# Editing a nanobody against methylated-DNA--protein-cysteine methyltransferase

Target, methylated-DNA--protein-cysteine methyltransferase from *Streblomastix strix*: MKKYAVFDTPIGKLTAEEDNGSITKLRCVDNSGIIESNTQLFDRLRVWLADYFAGKKSTDNIPVKPSGTEFQLEVWDQLQQIKYGETKTYGEIAKNIAKKRGIDKMSAQAVGQASNRNPIALLIPCHRMVGADGIGGYGHGNSGIESKRTLLKLEGHSNL

Starting nanobody, numbered sequentially along its chain: QVQLVESGGGLVQAGGSLRLSCAASGRTSGLLIMGWFRQAPGKEREFVAAIYLILGTTYYADSVKGRFTISRDNAKNTVYLQMNSLKPEDTAVYYCAASNSIGGDIESPSEYNYWGQGTQVTVSS

A model of the two together, with the target as the first chain:
Amino acid sequence: MKKYAVFDTPIGKLTAEEDNGSITKLRCVDNSGIIESNTQLFDRLRVWLADYFAGKKSTDNIPVKPSGTEFQLEVWDQLQQIKYGETKTYGEIAKNIAKKRGIDKMSAQAVGQASNRNPIALLIPCHRMVGADGIGGYGHGNSGIESKRTLLKLEGHSNL
Amino acid sequence: QVQLVESGGGLVQAGGSLRLSCAASGRTSGLLIMGWFRQAPGKEREFVAAIYLILGTTYYADSVKGRFTISRDNAKNTVYLQMNSLKPEDTAVYYCAASNSIGGDIESPSEYNYWGQGTQVTVSS
């Protein structure tokens, strides 16, 4: 059974979805009519979020299980490997995927599109993927590019 | 563990200004949010303004938007509430509040772990 909680954060009210002990969604969506639950996983997430927005590197490994196409899952896995305070470009992620698939190249635009579909903000850190020339876009499930700029500033990137 | 001390309250004519201060002391390193609530006689405590300390993101009740400004000085663990264009309906005890946690509604008093003793603001006609 899916369970829900709402967290009021600097980038908006994030609604979390939990299923079978993993976070499956964390995004800014209409939360009217949601019946919230208290769970151990949501308590862990609450601490994780508080630490993150206080400028601390959170060390808890909150389990995530996003749903998506095989390509989307591959992109989101690459995003999860970008450490706090680091960034990667769309092109770098595309090159990593091409290398893993044994092909010559992968579209950076396709990587960006998959990243915009990220269902789990912050825990799958799509905000850490940037363009070669600047900040780039930020996905549909979250606030826009202002939220991305805020998150990057929090992680020490004041000039993006 | 965290103590909050308000100052700057007093009596002021309608249309005037006051600046409230709230200094935090104790185990402040984990504080995430500080803000202001107010309570008029016979009414519920209501949200006024809040600020996330690291990012500086601010929130205001509709009734004070454009007239009040919340700001912070993290070096002093202090937040300020600049109150301009004061009205008699702003008369209340103003409470500083703080939280080291994230809840579902930043405007709810239940989201805040620490509270000051309050400072009286009286706005006369």
């Amino acid at each position: 059974m899916k369970k829900y909680a709402v967290f009021d954060t600097p980038i908006g009210k994030l609604t979390a979805e939990e299923d079978n002990g993993s976070i499956t969604k964390l995004r800014c969506v209409d939360n009217s009519g949601i019946i919230e639950s208290n769970t151990q996983l949501f308590d862990r997430l609450r601490v994780w979020l508080a630490d993150y927005f206080a400028g601390k590197k959170s060390t808890d490994n909150i389990p995530v299980k996003p749903s998506g196409t095989e390509f989307q899952l591959e992109v989101w896995d690459q995003l999860q490997q970008i450490k706090y305070g680091e960034t990667k470009t769309y092109g770098e992620i595309a090159k990593n995927i091409a290398k893993k698939r044994g092909i010559d190249k992968m579209s950076a635009q396709a990587v960006g599109q998959a990243s915009n579909r990220n269902p789990i903000a912050l825990l799958i850190p799509c905000h850490r993927m940037v363009g070669a020339d600047g900040i780039g876009g930020y996905g549909h499930g979250n606030s826009g590019i202002e939220s991305k700029r805020t998150l990057l500033k929090l992680e020490g990137h004041s000039n993006l | 563990q965290v103590q909050l001390v308000e100052s700057g309250g007093g009596l002021v004519q309608a249309g005037g200004s006051l600046r409230l201060s709230c200094a935090a002391s104790g185990r402040t390193s984990g504080l995430l949010i500080m803000g202001w609530f107010r309570q008029a006689p016979g009414k519920e405590r209501e949200f006024v303004a809040a600020i996330y300390l690291i990012l500086g993101t601010t929130y205001y009740a509709d009734s004070v938007k454009g007239r009040f400004t919340i700001s912070r000085d993290n070096a002093k663990n202090t937040v300020y509430l600049q109150m301009n264009s004061l009205k008699p309906e702003d008369t209340a005890v103003y409470y500083c509040a703080a939280s080291n946690s994230i809840g579902g509604d930043i405007e709810s008093p239940s989201e805040y772990n620490y509270w000051g003793q309050g400072t009286q603001v009286t706005v006369s006609s």

All structures and changes in binding described here are computed predictions, not laboratory measurements.

## Round 1: Y52R

Y52R, in the binder's CDR2, makes the modelled interaction much weaker. The original tyrosine hydrogen-bonds to the backbone of target D8 and rests against T9 and P10, whereas the variant cannot be placed reliably. A flexible, charged arginine probably substitutes poorly for a flat ring beside proline.

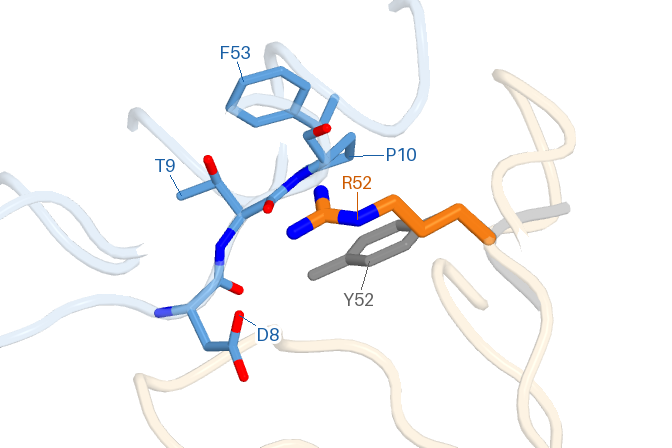
Y52R overlaid on the parent pose, with the old side chain gray, the new one orange, and target D8, T9, P10 and F53 blue. Throughout, dashed lines are the polar contacts of just the one model drawn; the discussion ignores those that don't recur across predictions.

## Round 2: L32V+I54M

Combining L32V in CDR1 with I54M in CDR2 greatly weakens the modelled interaction. Binder L32 covers A50, F53 and A54 on a target helix, and binder I54 also meets A54. Both replacements are hydrophobic, yet the docking becomes uncertain, suggesting that shape matters too.

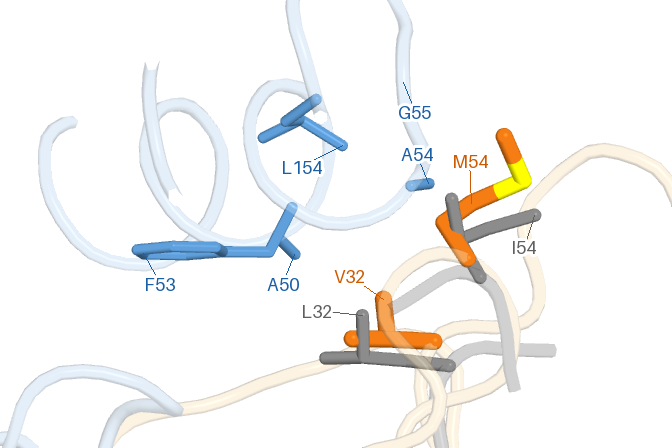
L32V+I54M near target A50, F53 and A54.

## Round 3: L32G+T57I

With L32G and the CDR2 edit T57I, the modelled interaction is far weaker. Glycine removes the side chain facing the target helix, while isoleucine removes a hydroxyl beside target P10. Either could explain why no dependable complex emerges.

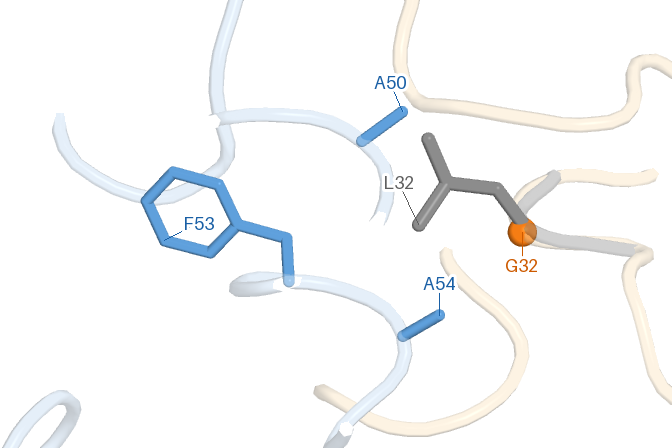
L32G overlaid on the parent pose, with target A50, F53 and A54.

## Round 4: S29T+T57D

S29T+T57D sharply weakens the modelled interaction. Binder S29, in CDR1, only grazes target K56, while binder T57 lies against target P10. A carboxylate beside that nonpolar ring may be costly, but the variant's placement is uncertain and neither edit is isolated.

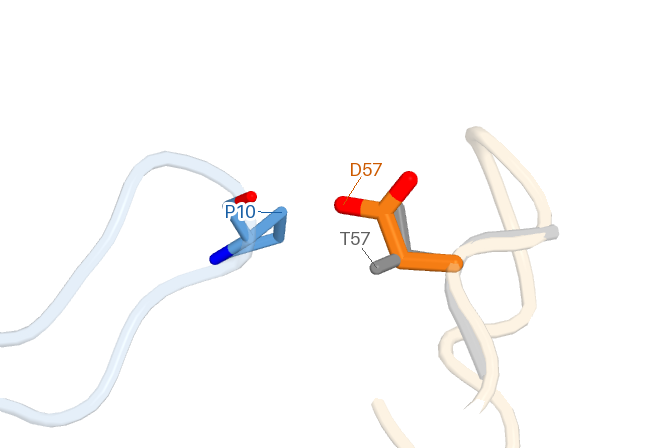
T57D overlaid on the parent pose beside target P10.

## Round 5: L32N+I54Y

Under L32N+I54Y, the modelled interaction becomes much weaker, with no trustworthy binding geometry. Both original side chains touch the target's hydrophobic patch around A54. Asparagine may be too polar for it, or tyrosine too bulky.

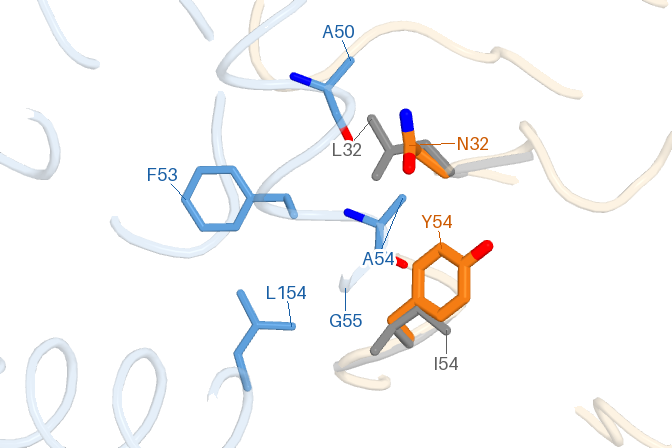
L32N+I54Y overlaid on the parent pose, with target A50, F53 and A54.

## Round 6: Y52N

Y52N leaves the modelled interaction far weaker and the binder's position unresolved. Asparagine can form hydrogen bonds, but probably cannot reproduce tyrosine's reach to the backbone of target D8 or its coverage of T9 and P10.

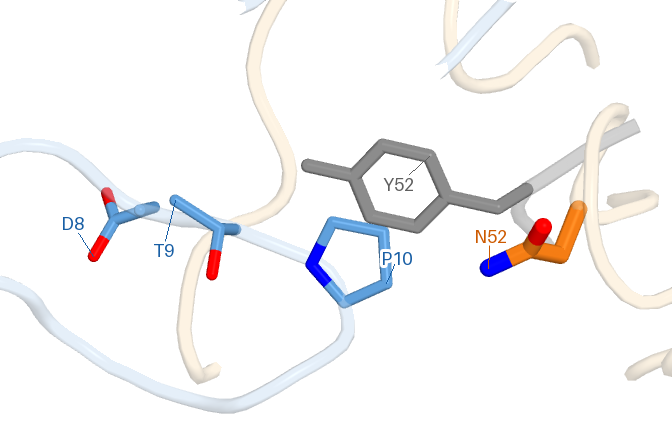
Y52N beside target D8, T9 and P10.

## Round 7: S101L+G104R

S101L+G104R, both in CDR3, makes the modelled interaction stronger. Binder S101 only brushes target R46 and A50, whereas leucine settles against R46 and V47. Binder G104 offers a backbone hydrogen bond to target K13. Arginine instead lies along target A5 and F7, forms a salt bridge with E36, and hydrogen-bonds to N38 and the backbone of S37.

Elsewhere, binder T57 gains a hydrogen bond to the backbone of target P10, and binder E111 a salt bridge with target R46. The longer side chains appear to reach underused surface, though their contributions cannot be separated. Both edits enter the parent sequence.

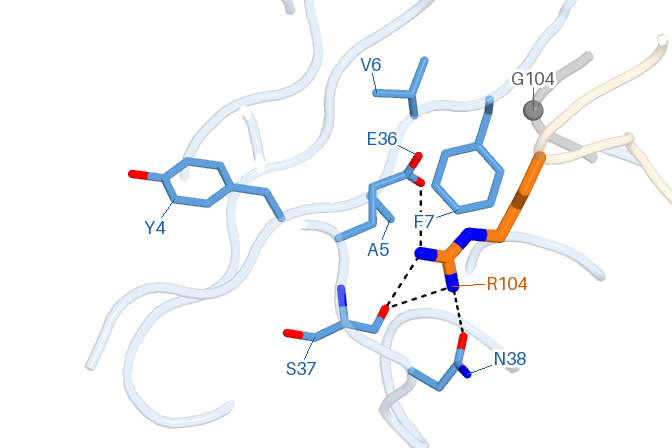
G104R with target A5, F7, E36, S37 and N38.

## Round 8: L32K+Y59F

Against the new parent sequence, L32K+Y59F gives a much weaker modelled interaction. Lysine keeps contact with target A50 and A54 but loses F53. In CDR2, phenylalanine lacks tyrosine's hydroxyl and no longer bonds to the backbone of target T9, merely skimming D8 and T9. Binder T57 also loses its hydrogen bond to target P10. New packing between binder I102 and target R46 apparently cannot compensate.

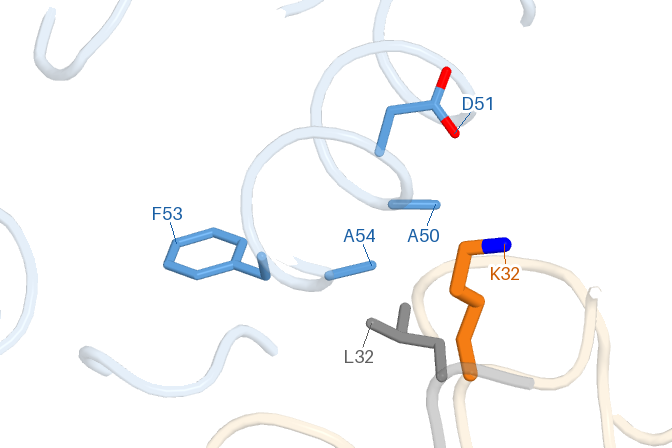
L32K beside target A50, D51, F53 and A54.

## Round 9: L32P+L55Q

L32P+L55Q weakens the modelled interaction severely, leaving no reliable arrangement. Binder L55, in CDR2, nestles among target P10, F53, T150 and L154, a largely nonpolar site that seems ill suited to an amide. Proline may also distort CDR1.

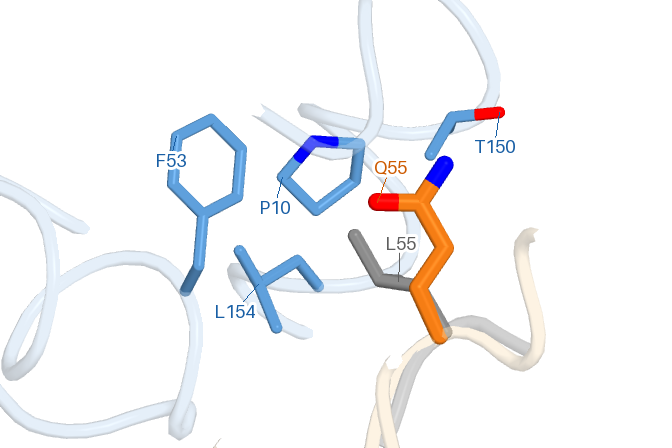
L55Q overlaid on the parent pose, with target P10, F53, T150 and L154.

## Round 10: L101F+G103R

After L101F+G103R, the modelled interaction is far weaker and its geometry doubtful. In the parent sequence, L101 touches target R46 and V47, and G103 pairs backbone to backbone with target D8. Phenylalanine might crowd the helix, or the added arginine might repel target R46.

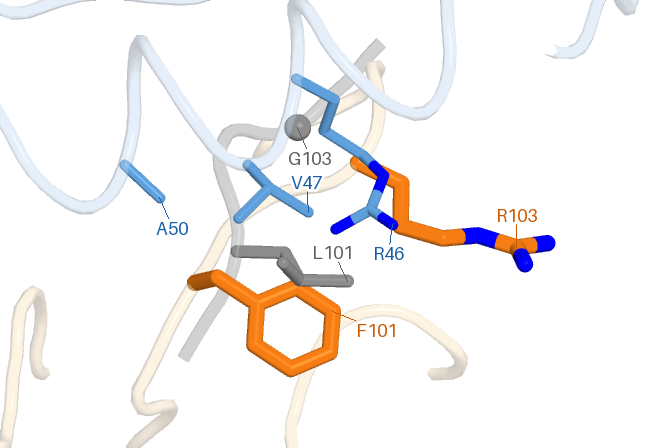
L101F+G103R near target R46, V47 and A50.

## Round 11: L32I

L32I alone makes the modelled interaction much weaker, with no convincing docking. Isoleucine matches leucine in size but branches closer to the backbone. The fit against target A50, F53 and A54, or the conformation of CDR1, therefore seems to depend on leucine's particular shape.

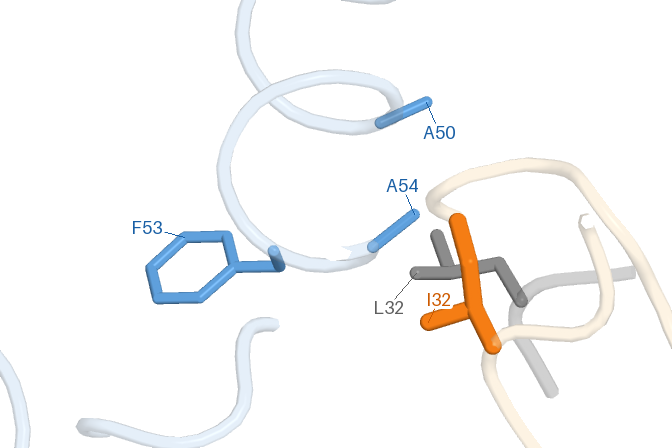
L32I beside target A50, F53 and A54.

## Round 12: I106K

With I106K in CDR3, the modelled interaction gets stronger. Lysine retains isoleucine's packing and backbone hydrogen bond with target D8 and adds a salt bridge to it. Binder R104 also picks up target V6. The charge pairing plausibly outweighs the losses in CDR2, where L55 parts from target F53 and T57 from target P10. I106K joins the parent sequence.

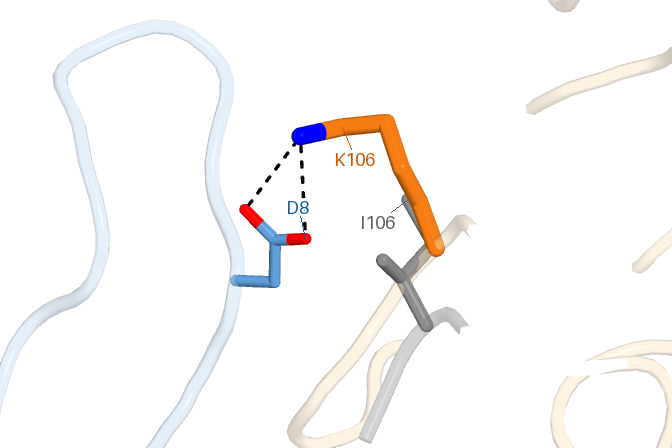
I106K beside target D8.

## Round 13: S29N+Y52H

S29N+Y52H greatly weakens the modelled interaction, and the variant's contacts cannot be read reliably. Binder S29 scarcely reaches target K56, whereas binder Y52 engages target D8 and P10. Histidine's shorter reach is a plausible cause given rounds 1 and 6, although S29N may contribute.

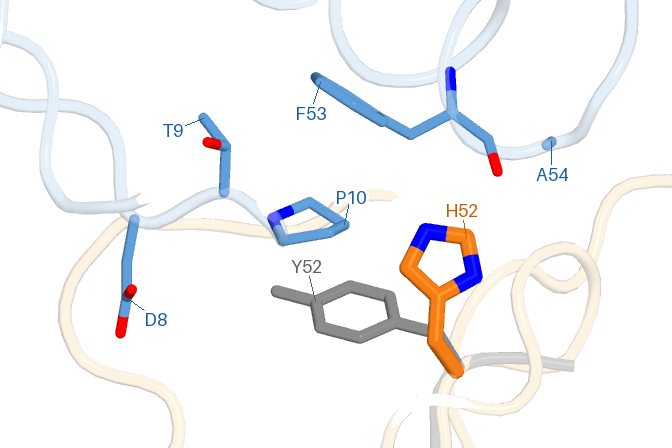
Y52H overlaid on the parent pose, with target D8, T9 and P10.

## Round 14: L32V+Y52D

Pairing L32V with Y52D yields a far weaker modelled interaction and no settled orientation. Valine shortens the side chain facing target F53 and A54. Aspartate removes the ring beside target P10 and may repel D8.

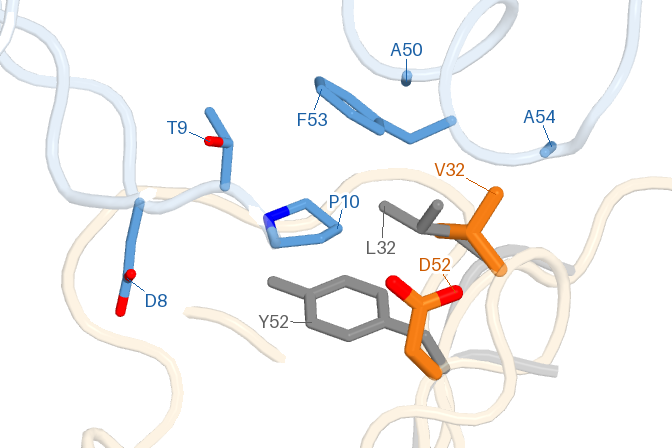
L32V+Y52D overlaid on the parent pose, with target D8, P10, F53 and A54.

## Round 15: I33A+G103Y

I33A in CDR1 plus G103Y in CDR3 strengthens the modelled interaction. Contacts at these positions do not explain why: binder residue 33 has no persistent target contact before or after, and Y103 simply keeps glycine's backbone hydrogen bond with target D8.

Nearby, binder L55 regains target F53, binder T57 rests on target P10 again, and binder Y59 gains a hydrogen bond to target D8. That aspartate no longer has the like charge of binder D105 close by, though it loses its hydrogen bond to the backbone of binder K106. A subtle adjustment of the loops, from either edit or both, may be responsible. Both are carried forward.

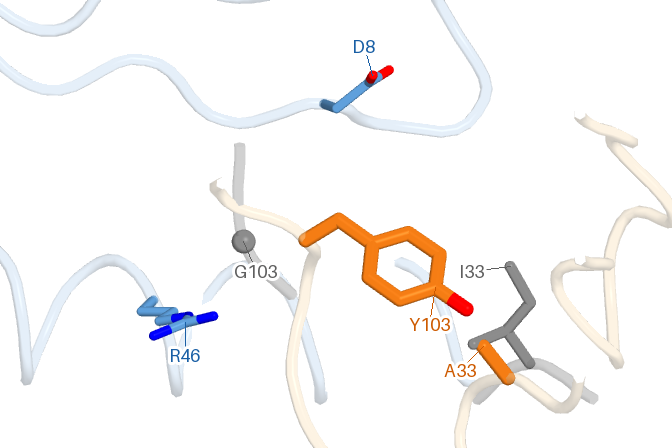
I33A+G103Y with target D8 and R46.

## Round 16: L32P+Y52N

With L32P+Y52N, the modelled interaction weakens drastically and the complex is poorly defined. The edits remove both the leucine on target A50, F53 and A54 and the tyrosine on target D8, T9 and P10, probably undermining neighboring anchors.

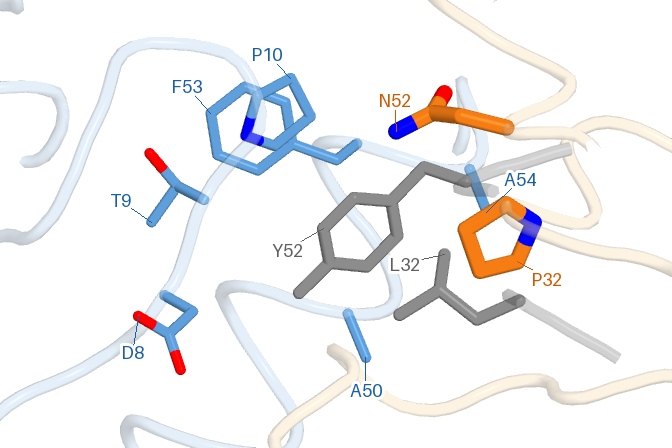
L32P+Y52N near target D8, P10, F53 and A54.

## Round 17: Y52T+T57F

Y52T+T57F produces a much weaker modelled interaction, without a credible placement. Binder Y52 and T57 both touch target P10 and hydrogen-bond to the target backbone, at D8 and P10 respectively. A ring at position 57 apparently cannot make up for what is removed.

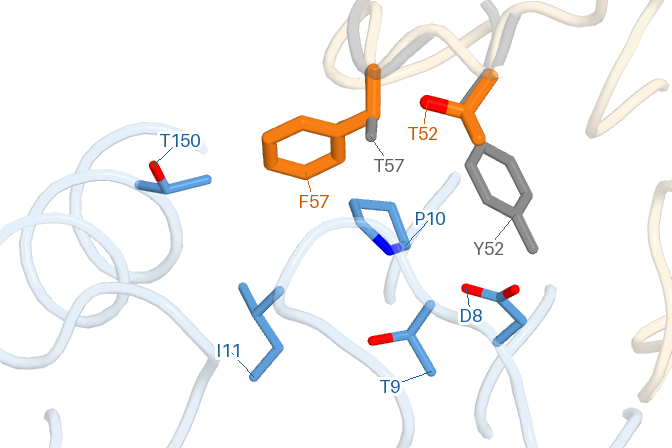
Y52T+T57F overlaid on the parent pose, with target D8, T9 and P10.

## Round 18: E111L

E111L, in CDR3, makes the modelled interaction far weaker and the docking unreliable. Leucine cannot form glutamate's salt bridge with target R46, suggesting that this charge pair helps hold the loop against the helix.

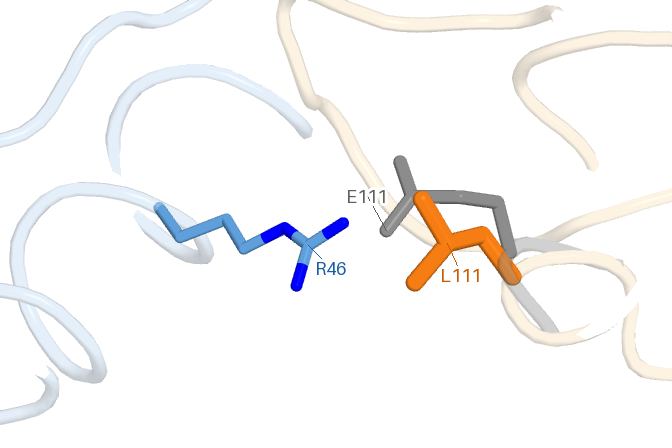
E111L overlaid on the parent pose beside target R46.

## The resulting design

The best design carries I33A+S101L+G103Y+G104R+I106K. Its interface is confidently predicted, and its modelled interaction is much stronger than the starting nanobody's.

Final sequence: QVQLVESGGGLVQAGGSLRLSCAASGRTSGLLAMGWFRQAPGKEREFVAAIYLILGTTYYADSVKGRFTISRDNAKNTVYLQMNSLKPEDTAVYYCAASNLIYRDKESPSEYNYWGQGTQVTVSS

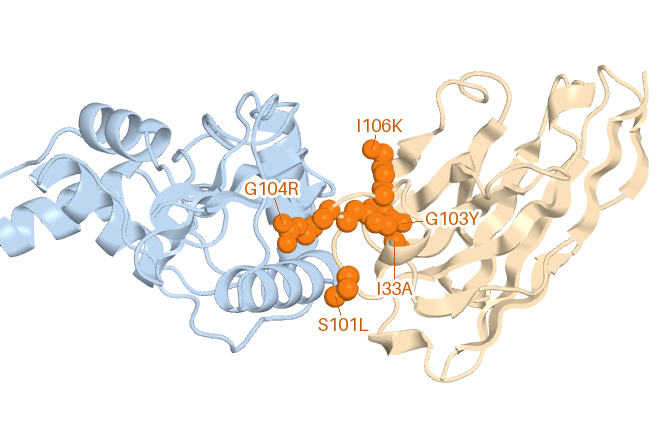
The whole final complex, with the target pale blue, the binder pale orange, and side chains that differ from the start as orange spheres.

## What the predictions favor

The predictions favor closely fitted hydrophobic side chains around target A50, F53 and A54, supplied by binder L32, I54, L55 and I102. Along target D8 to P10, they favor tyrosine at binder position 52, supported by T57 and Y59, which combine packing with hydrogen bonds to the target backbone.

In CDR3 they favor complementary charges: R104 for target E36, K106 for target D8, and E111 for target R46. Binder L101 adds packing on the helix, and Y103 keeps a backbone bond with target D8. L101 with R104, and A33 with Y103, are supported only as pairs.

The clearest things to avoid are replacing binder Y52, removing the charge of E111, and reshaping L32, even to isoleucine. Glutamine at binder position 55, arginine at 103 and the replacements tried at 54, 57 and 59 also warrant caution, though each appears only alongside another edit.